The target is the eukaryotic G10 protein: MPRIRTTQTRPPPEGFEEIEPILEEYETKMRDAENETHEGKRKAESVWPIMRITHMRSRYIYDLFYKREAISRELYEWLLEQKYADAALIAKWKRLDAHLWNAYIALD

The starting nanobody, numbered sequentially along its chain, is: QVQLVESGGGLVQAGGSLRLSCAASGSISGIFLYGWYRQAPGKQRELVAVIFYGGETEYADSVEGRSTISSDNAKNTVYLQLSSLKPEDTAVYYCNAVKMSSLLSPEEEEYWGQGTQVTVSS

Computed backbone of the complex, before any changes:
């Protein structure tokens, strides 16, 4: 099956080209895990590899935007819209990490 | 490098309970999940439970309802509480940690402990 951007309706914002190869690698890992998961494994063994890769990809995007400030808000929001990251995971991480962000405010 | 040290295994009667511990040390920043696996003699290693950063968990069908994975981030320790133990739960239990090797790379680093024996007698 096509892996990325076959469901996209608009061009990606500036900066996508820089991270696209890494996102392609995550997509390949996801596809490979799905293929292995269908080979007679039990329910938990089928689900947890997908969960693992989804968490990694989502964490990559979250860290790029919030910790490293390496991508624009426009690109970040577009990535969420295109489902490259799990917005519910990121919302949880924002709450868990909030005290760390507030600590950095004092350094301004 | 991450070091994982399991403890809490032993001999227990069927119906009993154990709490396994896994202490993590070394360069533990970047670990995004911990897991417990087990391997009985002559069988393949199988997943028991996992816990992600943020607290999301998943359990193998064989232990769901009888096990709880949890973490204490202050102690860098992950726990597996096993209850209503059955002879079928007899195995070496291994702690696993998965770390992102770089924020700019999808590569993973997996770390394993040496294991702790759980033996359930009737």
């Amino acid at each position: 099956m096509p892996r990325i951007r076959t469901t996209q309706t608009r061009p990606p914002p500036e900066g996508f080209e820089e991270i696209e190869p890494i996102l392609e690698e995550y997509e390949t890992k996801m596809r490979d895990a799905e293929n292995e998961t269908h080979e007679g494994k039990r329910k938990a063994e089928s689900v947890w590899p997908i969960m693992r890769i989804t968490h990694m990809r989502s964490r990559y995007i979250y860290d790029l935007f919030y910790k490293r400030e390496a991508i624009s808000r426009e690109l970040y929001e577009w990535l969420l819209e295109q489902k490259y990251a799990d917005a519910a995971l990121i919302a949880k991480w924002k709450r868990l990490d909030a005290h760390l962000w507030n600590a950095y405010i004092a350094l301004d | 490098q991450v070091q994982l040290v399991e403890s809490g295994g032993g001999l227990v009667q069927a119906g009993g309970s154990l709490r396994l511990s896994c202490a993590a040390s070394g360069s533990i920043s970047g670990i995004f999940l911990y897991g417990w696996y087990r391997q009985a003699p002559g069988k393949q290693r199988e997943l028991v439970a996992v816990i992600f950063y943020g607290g999301e968990t998943e359990y193998a069908d064989s232990v769901e309802g009888r096990s709880t994975i949890s973490s204490d981030n202050a102690k860098n320790t992950v726990y597996l509480q096993l209850s209503s133990l059955k002879p079928e739960d007899t195995a070496v239990y291994y702690c696993n940690a998965v770390k992102m090797s770089s924020l700019l790379s999808p590569e993973e680093e997996e770390y394993w402990g040496q294991g702790t024996q759980v033996t359930v007698s009737s």

All structures and outcomes here are computed predictions, judged at the binding interface rather than measured.

## Round 1: F32->W and Y53->L

Swapping F32->W in CDR1 and Y53->L in CDR2 ranks worse than the parent sequence, meaning the best design so far. In the parent, F32 lies against target R52, H55 and M56, while Y53 touches target R59 and hydrogen-bonds to D97 and the backbone of W93. Tryptophan adds bulk and leucine removes a hydroxyl, but the variant cannot be placed reliably on the target, so the cause stays open.

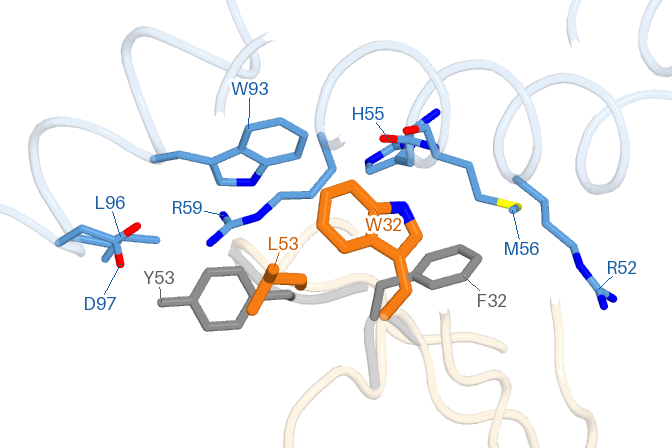
F32->W and Y53->L are overlaid on the parent's pose near target R52, H55, W93 and D97, with old side chains gray, new ones orange and target residues blue. The close-ups each come from a single predicted structure, whose polar contacts are dashed; the text goes by what most predictions agree on, which may be fewer bonds.

## Round 2: P106->F and E110->L

The CDR3 swaps P106->F and E110->L rank far worse. The parent's P106 nestles against target E25, Y26 and K29, and its E110 forms a salt bridge with target R52. A large ring may crowd the first site, and leucine cannot pair with a charge. Both explanations are tentative, since the variant's position on the target is again uncertain.

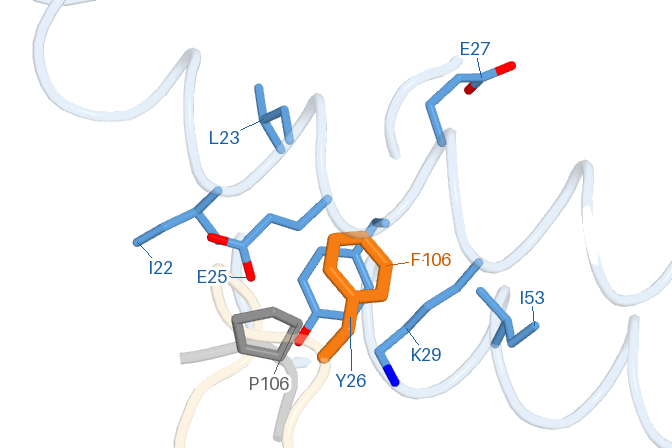
P106->F is overlaid on the parent's pose beside target E25, Y26 and K29.

## Round 3: E108->W

With E108->W in CDR3, the nanobody is predicted to bind worse. The glutamate pairs with target R52 and touches target M56. Tryptophan keeps the M56 contact and reaches K29 but gives up the salt bridge, and binder E56 also loses touch with target M51. Extra hydrophobic surface seems a poor exchange for a charge partner here.

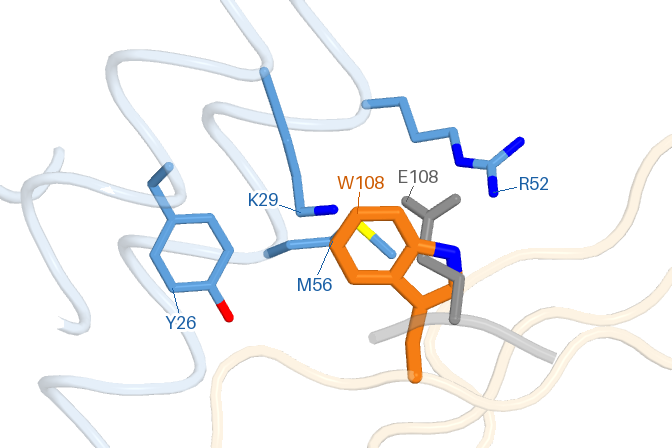
E108->W is shown with target K29, R52 and M56.

## Round 4: V50->T and V98->L

Combining V50->T in CDR2 with V98->L in CDR3 ranks worse. V50 rests against target W48, whereas the similarly sized but more polar threonine makes no lasting contact. L98 touches target R52 as valine does, but binder E110 loses its salt bridge to that arginine. Either loss could outweigh a new salt bridge between binder E56 and target K92.

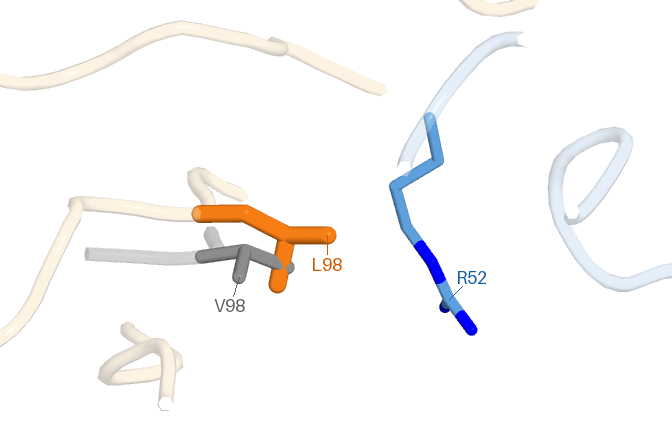
V98->L is shown beside target R52.

## Round 5: F32->L

The CDR1 swap F32->L is predicted to bind better. Phenylalanine touches target R52, H55 and M56, while leucine keeps M56 and trades the others for R59. A smaller, branched side chain may fit more comfortably against the methionine and the nonpolar stem of R59. L32 joins the parent sequence.

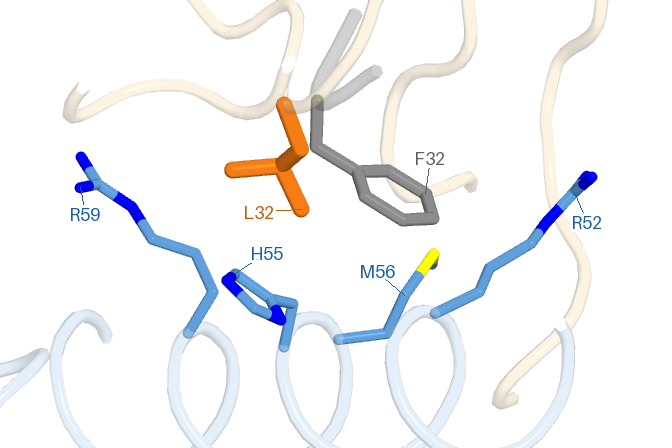
F32->L is shown among target R52, H55, M56 and R59.

## Round 6: G54->S and E110->F

Pairing G54->S in CDR2 with E110->F in CDR3 gives a design that ranks far worse. Serine still touches target K92 but lacks glycine's backbone hydrogen bond to it. F110 lies against target R52 with no charge to offer. Binder E56 also loses its hydrogen bond to target H55, though binder L103 gains contact with target D63. As in round 2, a large drop accompanies the removal of E110, which suggests its charge matters, although neither round tests it alone.

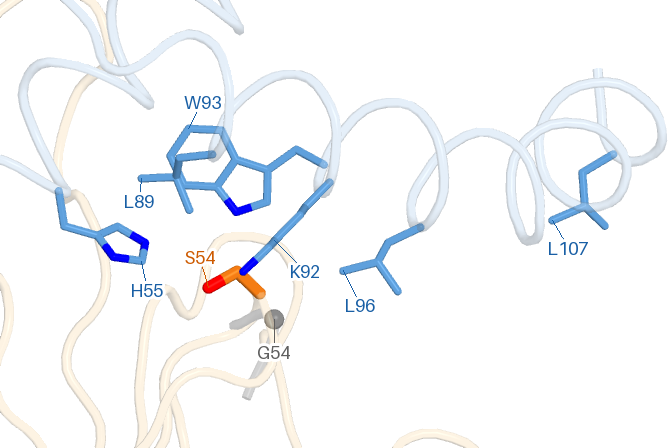
G54->S is shown near target H55, L89, K92 and W93.

## Round 7: G54->N and E56->D

Two CDR2 swaps, G54->N and E56->D, rank about the same as the parent. The binder's E56 touches target M51 and hydrogen-bonds to H55, but the shorter aspartate only grazes them. N54 gives up the backbone bond to target K92, forms its own hydrogen bond to H55 and leans on L89 and K92. One swap may be compensating for the other, and neither is kept.

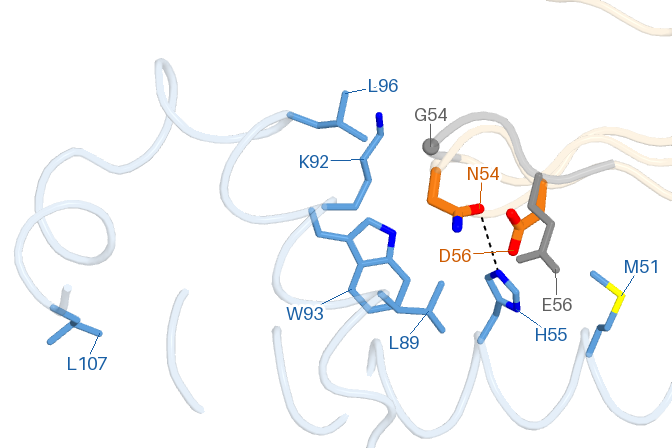
G54->N and E56->D are shown with target M51, H55, L89 and K92.

## Round 8: M100->R and P106->A

Together, M100->R and P106->A in CDR3 are predicted to bind better. Methionine touches target M56, R59 and Y60. Arginine's long stem keeps M56 and Y60, and its charged tip pairs with target D63. Alanine retains proline's contacts with target E25, Y26 and K29 and adds a backbone hydrogen bond to E25, plausibly using the amide hydrogen that proline lacks. Binder V98 also picks up target M56. The credit cannot be divided, and both swaps enter the parent sequence.

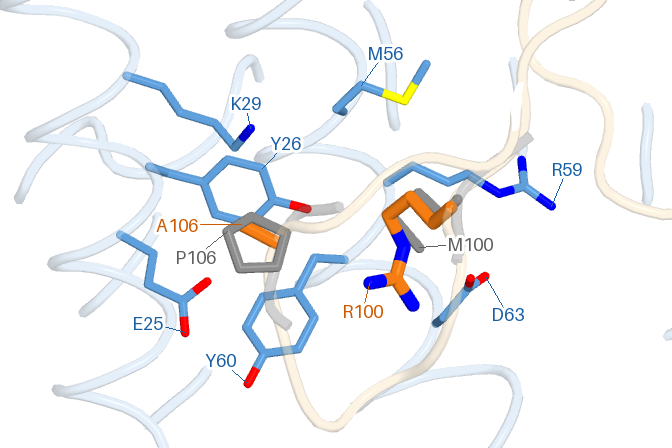
M100->R and P106->A are shown with target E25, Y26, K29, M56, Y60 and D63.

## Round 9: F52->I

F52->I in CDR2 ranks far worse. The binder's phenylalanine spans target W48, M51, R52 and H55, and isoleucine keeps all but the arginine. Binder R100 also loses target M56, while binder L33 and Y53 gain contacts with target M56 and R59, respectively. The site appears to need the breadth of a flat ring as well as hydrophobicity.

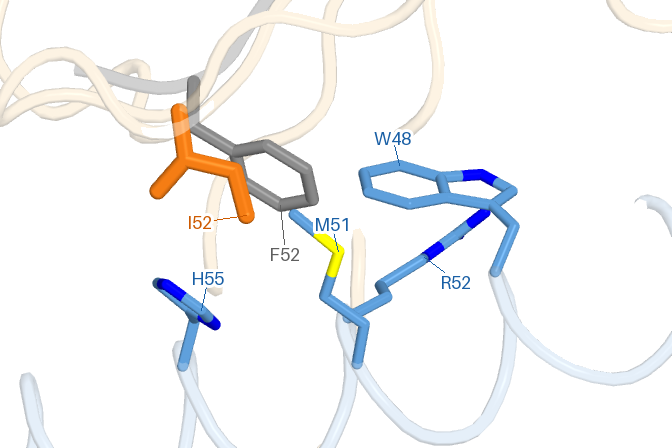
F52->I is shown among target W48, M51, R52 and H55.

## Round 10: Y53->W

The nanobody carrying Y53->W in CDR2 is predicted to bind far worse. In the current parent, tyrosine sits against target W93, L96 and D97 and hydrogen-bonds to D97. Tryptophan touches target R59 and W93 but loses L96 and D97, and binder L33 replaces R100 against target M56. Tyrosine's shape and hydroxyl probably both matter, which also fits the leucine variant of round 1.

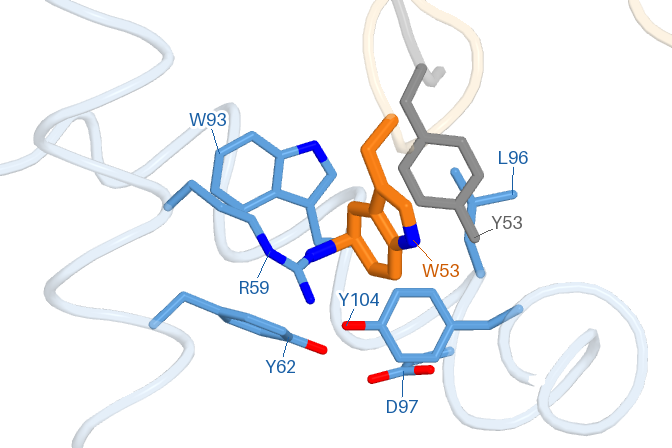
Y53->W is shown near target R59, W93, L96 and D97.

## Round 11: F52->L

F52->L in CDR2 ranks worse than the parent. Leucine holds on to target W48 and H55 but loses M51 and R52. Binder E56 drops its hydrogen bond to target H55, and binder R100 and E108 leave target M56 as L33 gains it. Neither aliphatic replacement reaches target R52, strengthening the case for a ring. The contacts do not explain why leucine costs less than isoleucine.

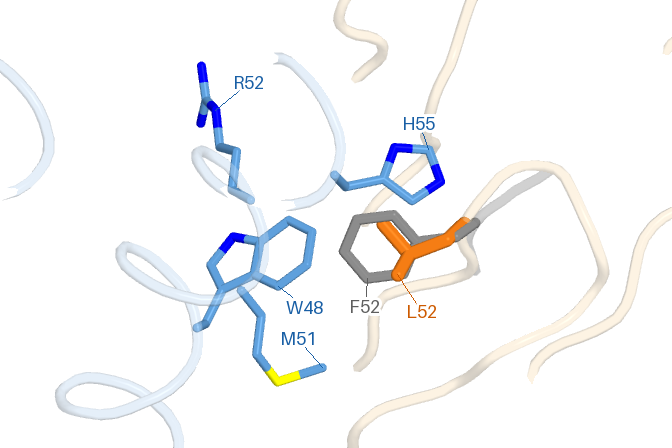
F52->L is shown among target W48, M51, R52 and H55.

## Round 12: F52->L and A106->Y

Combining F52->L in CDR2 with A106->Y in CDR3 ranks far worse. L52 again touches only target W48 and H55. Y106 keeps alanine's neighbors, target E25, Y26 and K29, but loses the backbone hydrogen bond to E25. Because F52->L alone does less harm, tyrosine probably adds a penalty of its own. Together with the phenylalanine of round 2, this suggests that position 106 has little room for a ring.

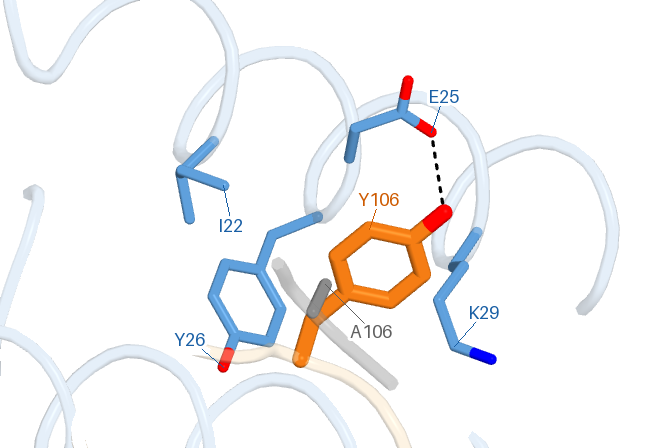
A106->Y is shown beside target I22, E25, Y26 and K29.

## Round 13: R100->D and A106->K

With R100->D and A106->K in CDR3, the design is predicted to bind worse, even though both new residues form salt bridges. D100 pairs with target R59, but it abandons M56 and Y60 and puts a negative charge near D63, arginine's former partner. K106 pairs with target E25 but loses the backbone bond and the K29 contact. Those costs apparently outweigh the gains, which include a hydrogen bond from binder S101 to target Y26.

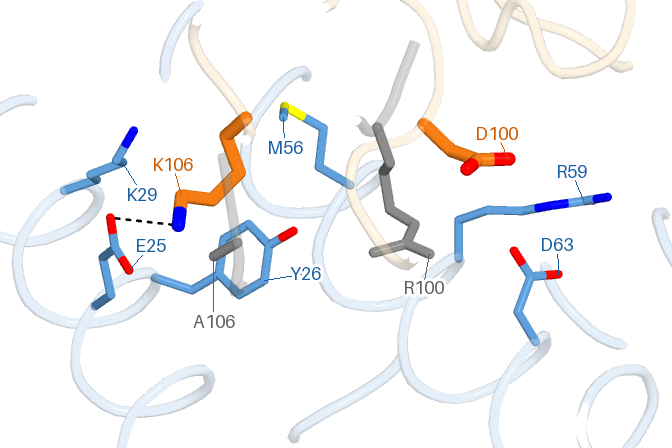
R100->D and A106->K are shown near target E25, R59 and D63, with the parent overlaid on the variant's pose.

## Round 14: L103->I and A106->G

The CDR3 swaps L103->I and A106->G leave the ranking essentially unchanged. Isoleucine keeps leucine's contacts with target L64 and R68 and trades Y60 for D63. Glycine loses the bond to target E25 and only brushes I22, Y26 and Y60. Meanwhile, binder R100 exchanges its salt bridge with target D63 for hydrogen bonds to Y26 and the backbone of M56, which may offset the losses. The parent stays as it is.

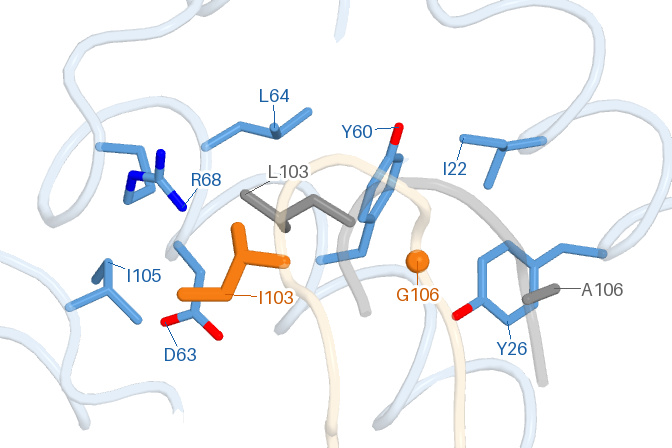
L103->I and A106->G are shown with target I22, Y26, Y60, L64 and R68.

## Round 15: E58->F and V98->A

E58->F in CDR2 with V98->A in CDR3 ranks better. Glutamate touches only target M51, while phenylalanine covers a hydrophobic patch formed by target A44, V47, W48 and M51. Alanine largely withdraws from valine's contacts with target R52 and M56, and binder R100 gains contact with target R59 and a hydrogen bond to Y26. Covering the patch is a plausible source of the gain, though neither swap is tested alone. Both pass into the parent sequence.

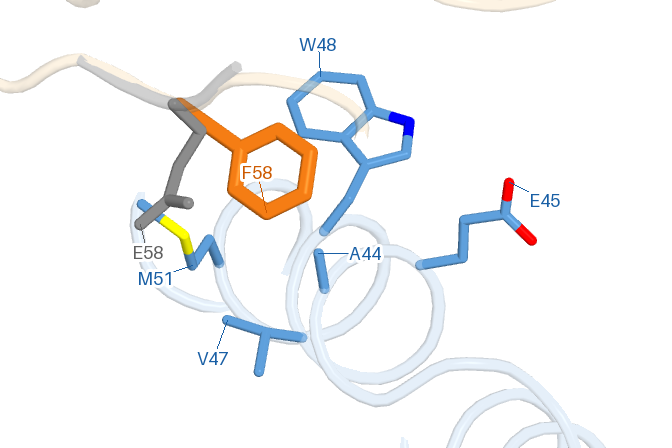
E58->F is shown against target A44, V47, W48 and M51.

## Round 16: G54->V

G54->V in CDR2 is predicted to bind about as well as the parent. Glycine now only skims target K92 and L96, whereas valine settles against L89, K92 and W93. However, binder F52 loses its contact with target R52, which may cancel the benefit. Glycine stays.

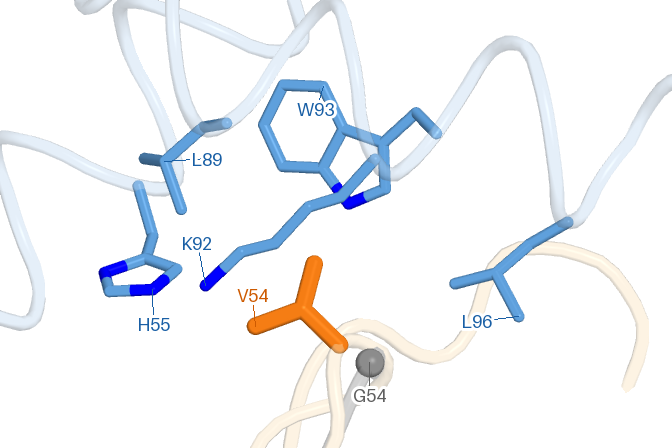
G54->V is shown near target L89, K92, W93 and L96.

## Round 17: S105->T

S105->T in CDR3 ranks level with the parent. Serine makes only glancing contact with target I22 and E25, and threonine does likewise while also brushing Y26. Binder R100 loses its hydrogen bond to target Y26, with no clear cost. The position seems too peripheral for an extra methyl group to matter, and serine is retained.

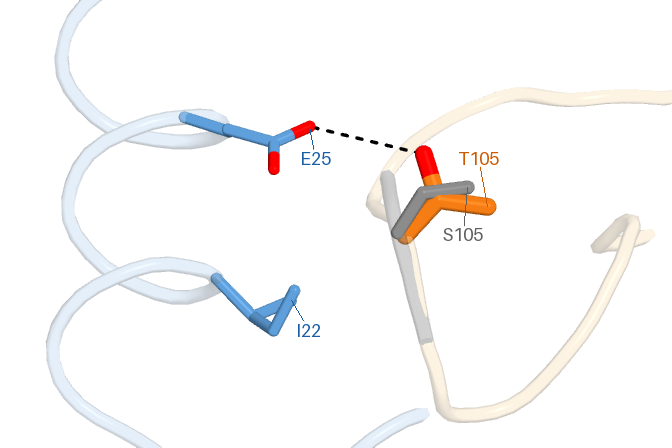
S105->T is shown beside target I22 and E25.

## The resulting design

The best design comes from round 15 and carries F32->L, E58->F, V98->A, M100->R and P106->A. It ranks far better than the starting nanobody, and its interface is predicted with confidence.

Its sequence is: QVQLVESGGGLVQAGGSLRLSCAASGSISGILLYGWYRQAPGKQRELVAVIFYGGETFYADSVEGRSTISSDNAKNTVYLQLSSLKPEDTAVYYCNAAKRSSLLSAEEEEYWGQGTQVTVSS

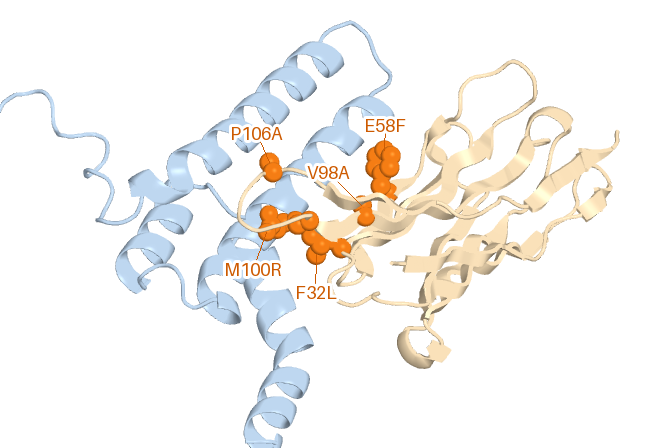
The final complex is shown with the target pale blue, the binder pale orange and the side chains that differ from the start as orange spheres.

## What this target wants

The predictions favor hydrophobic cover over the target's helical surface around W48 and M51, supplied by binder V50, F52, F58 and the framework residue L47. Position 52 does best with phenylalanine, and position 53 with a tyrosine that hydrogen-bonds to target D97. At position 32, leucine is preferred to phenylalanine against target M56 and R59.

Target R52 appears to want acidic partners at binder positions 108 and 110, and target H55 a hydrogen bond, provided here by binder E56. Binder position 100 suits a long side chain such as arginine. In the final model it lies along target M56, R59 and Y60 and hydrogen-bonds to Y26, so its earlier salt bridge to D63 may be dispensable. Position 103 accommodates a branched hydrophobic residue beside target L64 and R68, while position 106 favors a small one near target E25 and Y26. Positions 54 and 105 tolerate some change without clear gain.

The predictions argue against aliphatic replacements for binder F52, tryptophan at 53, rings at 106, and hydrophobic residues in place of E108 or E110. They also discourage an acid at binder position 100, next to target D63, although that swap is seen only alongside another.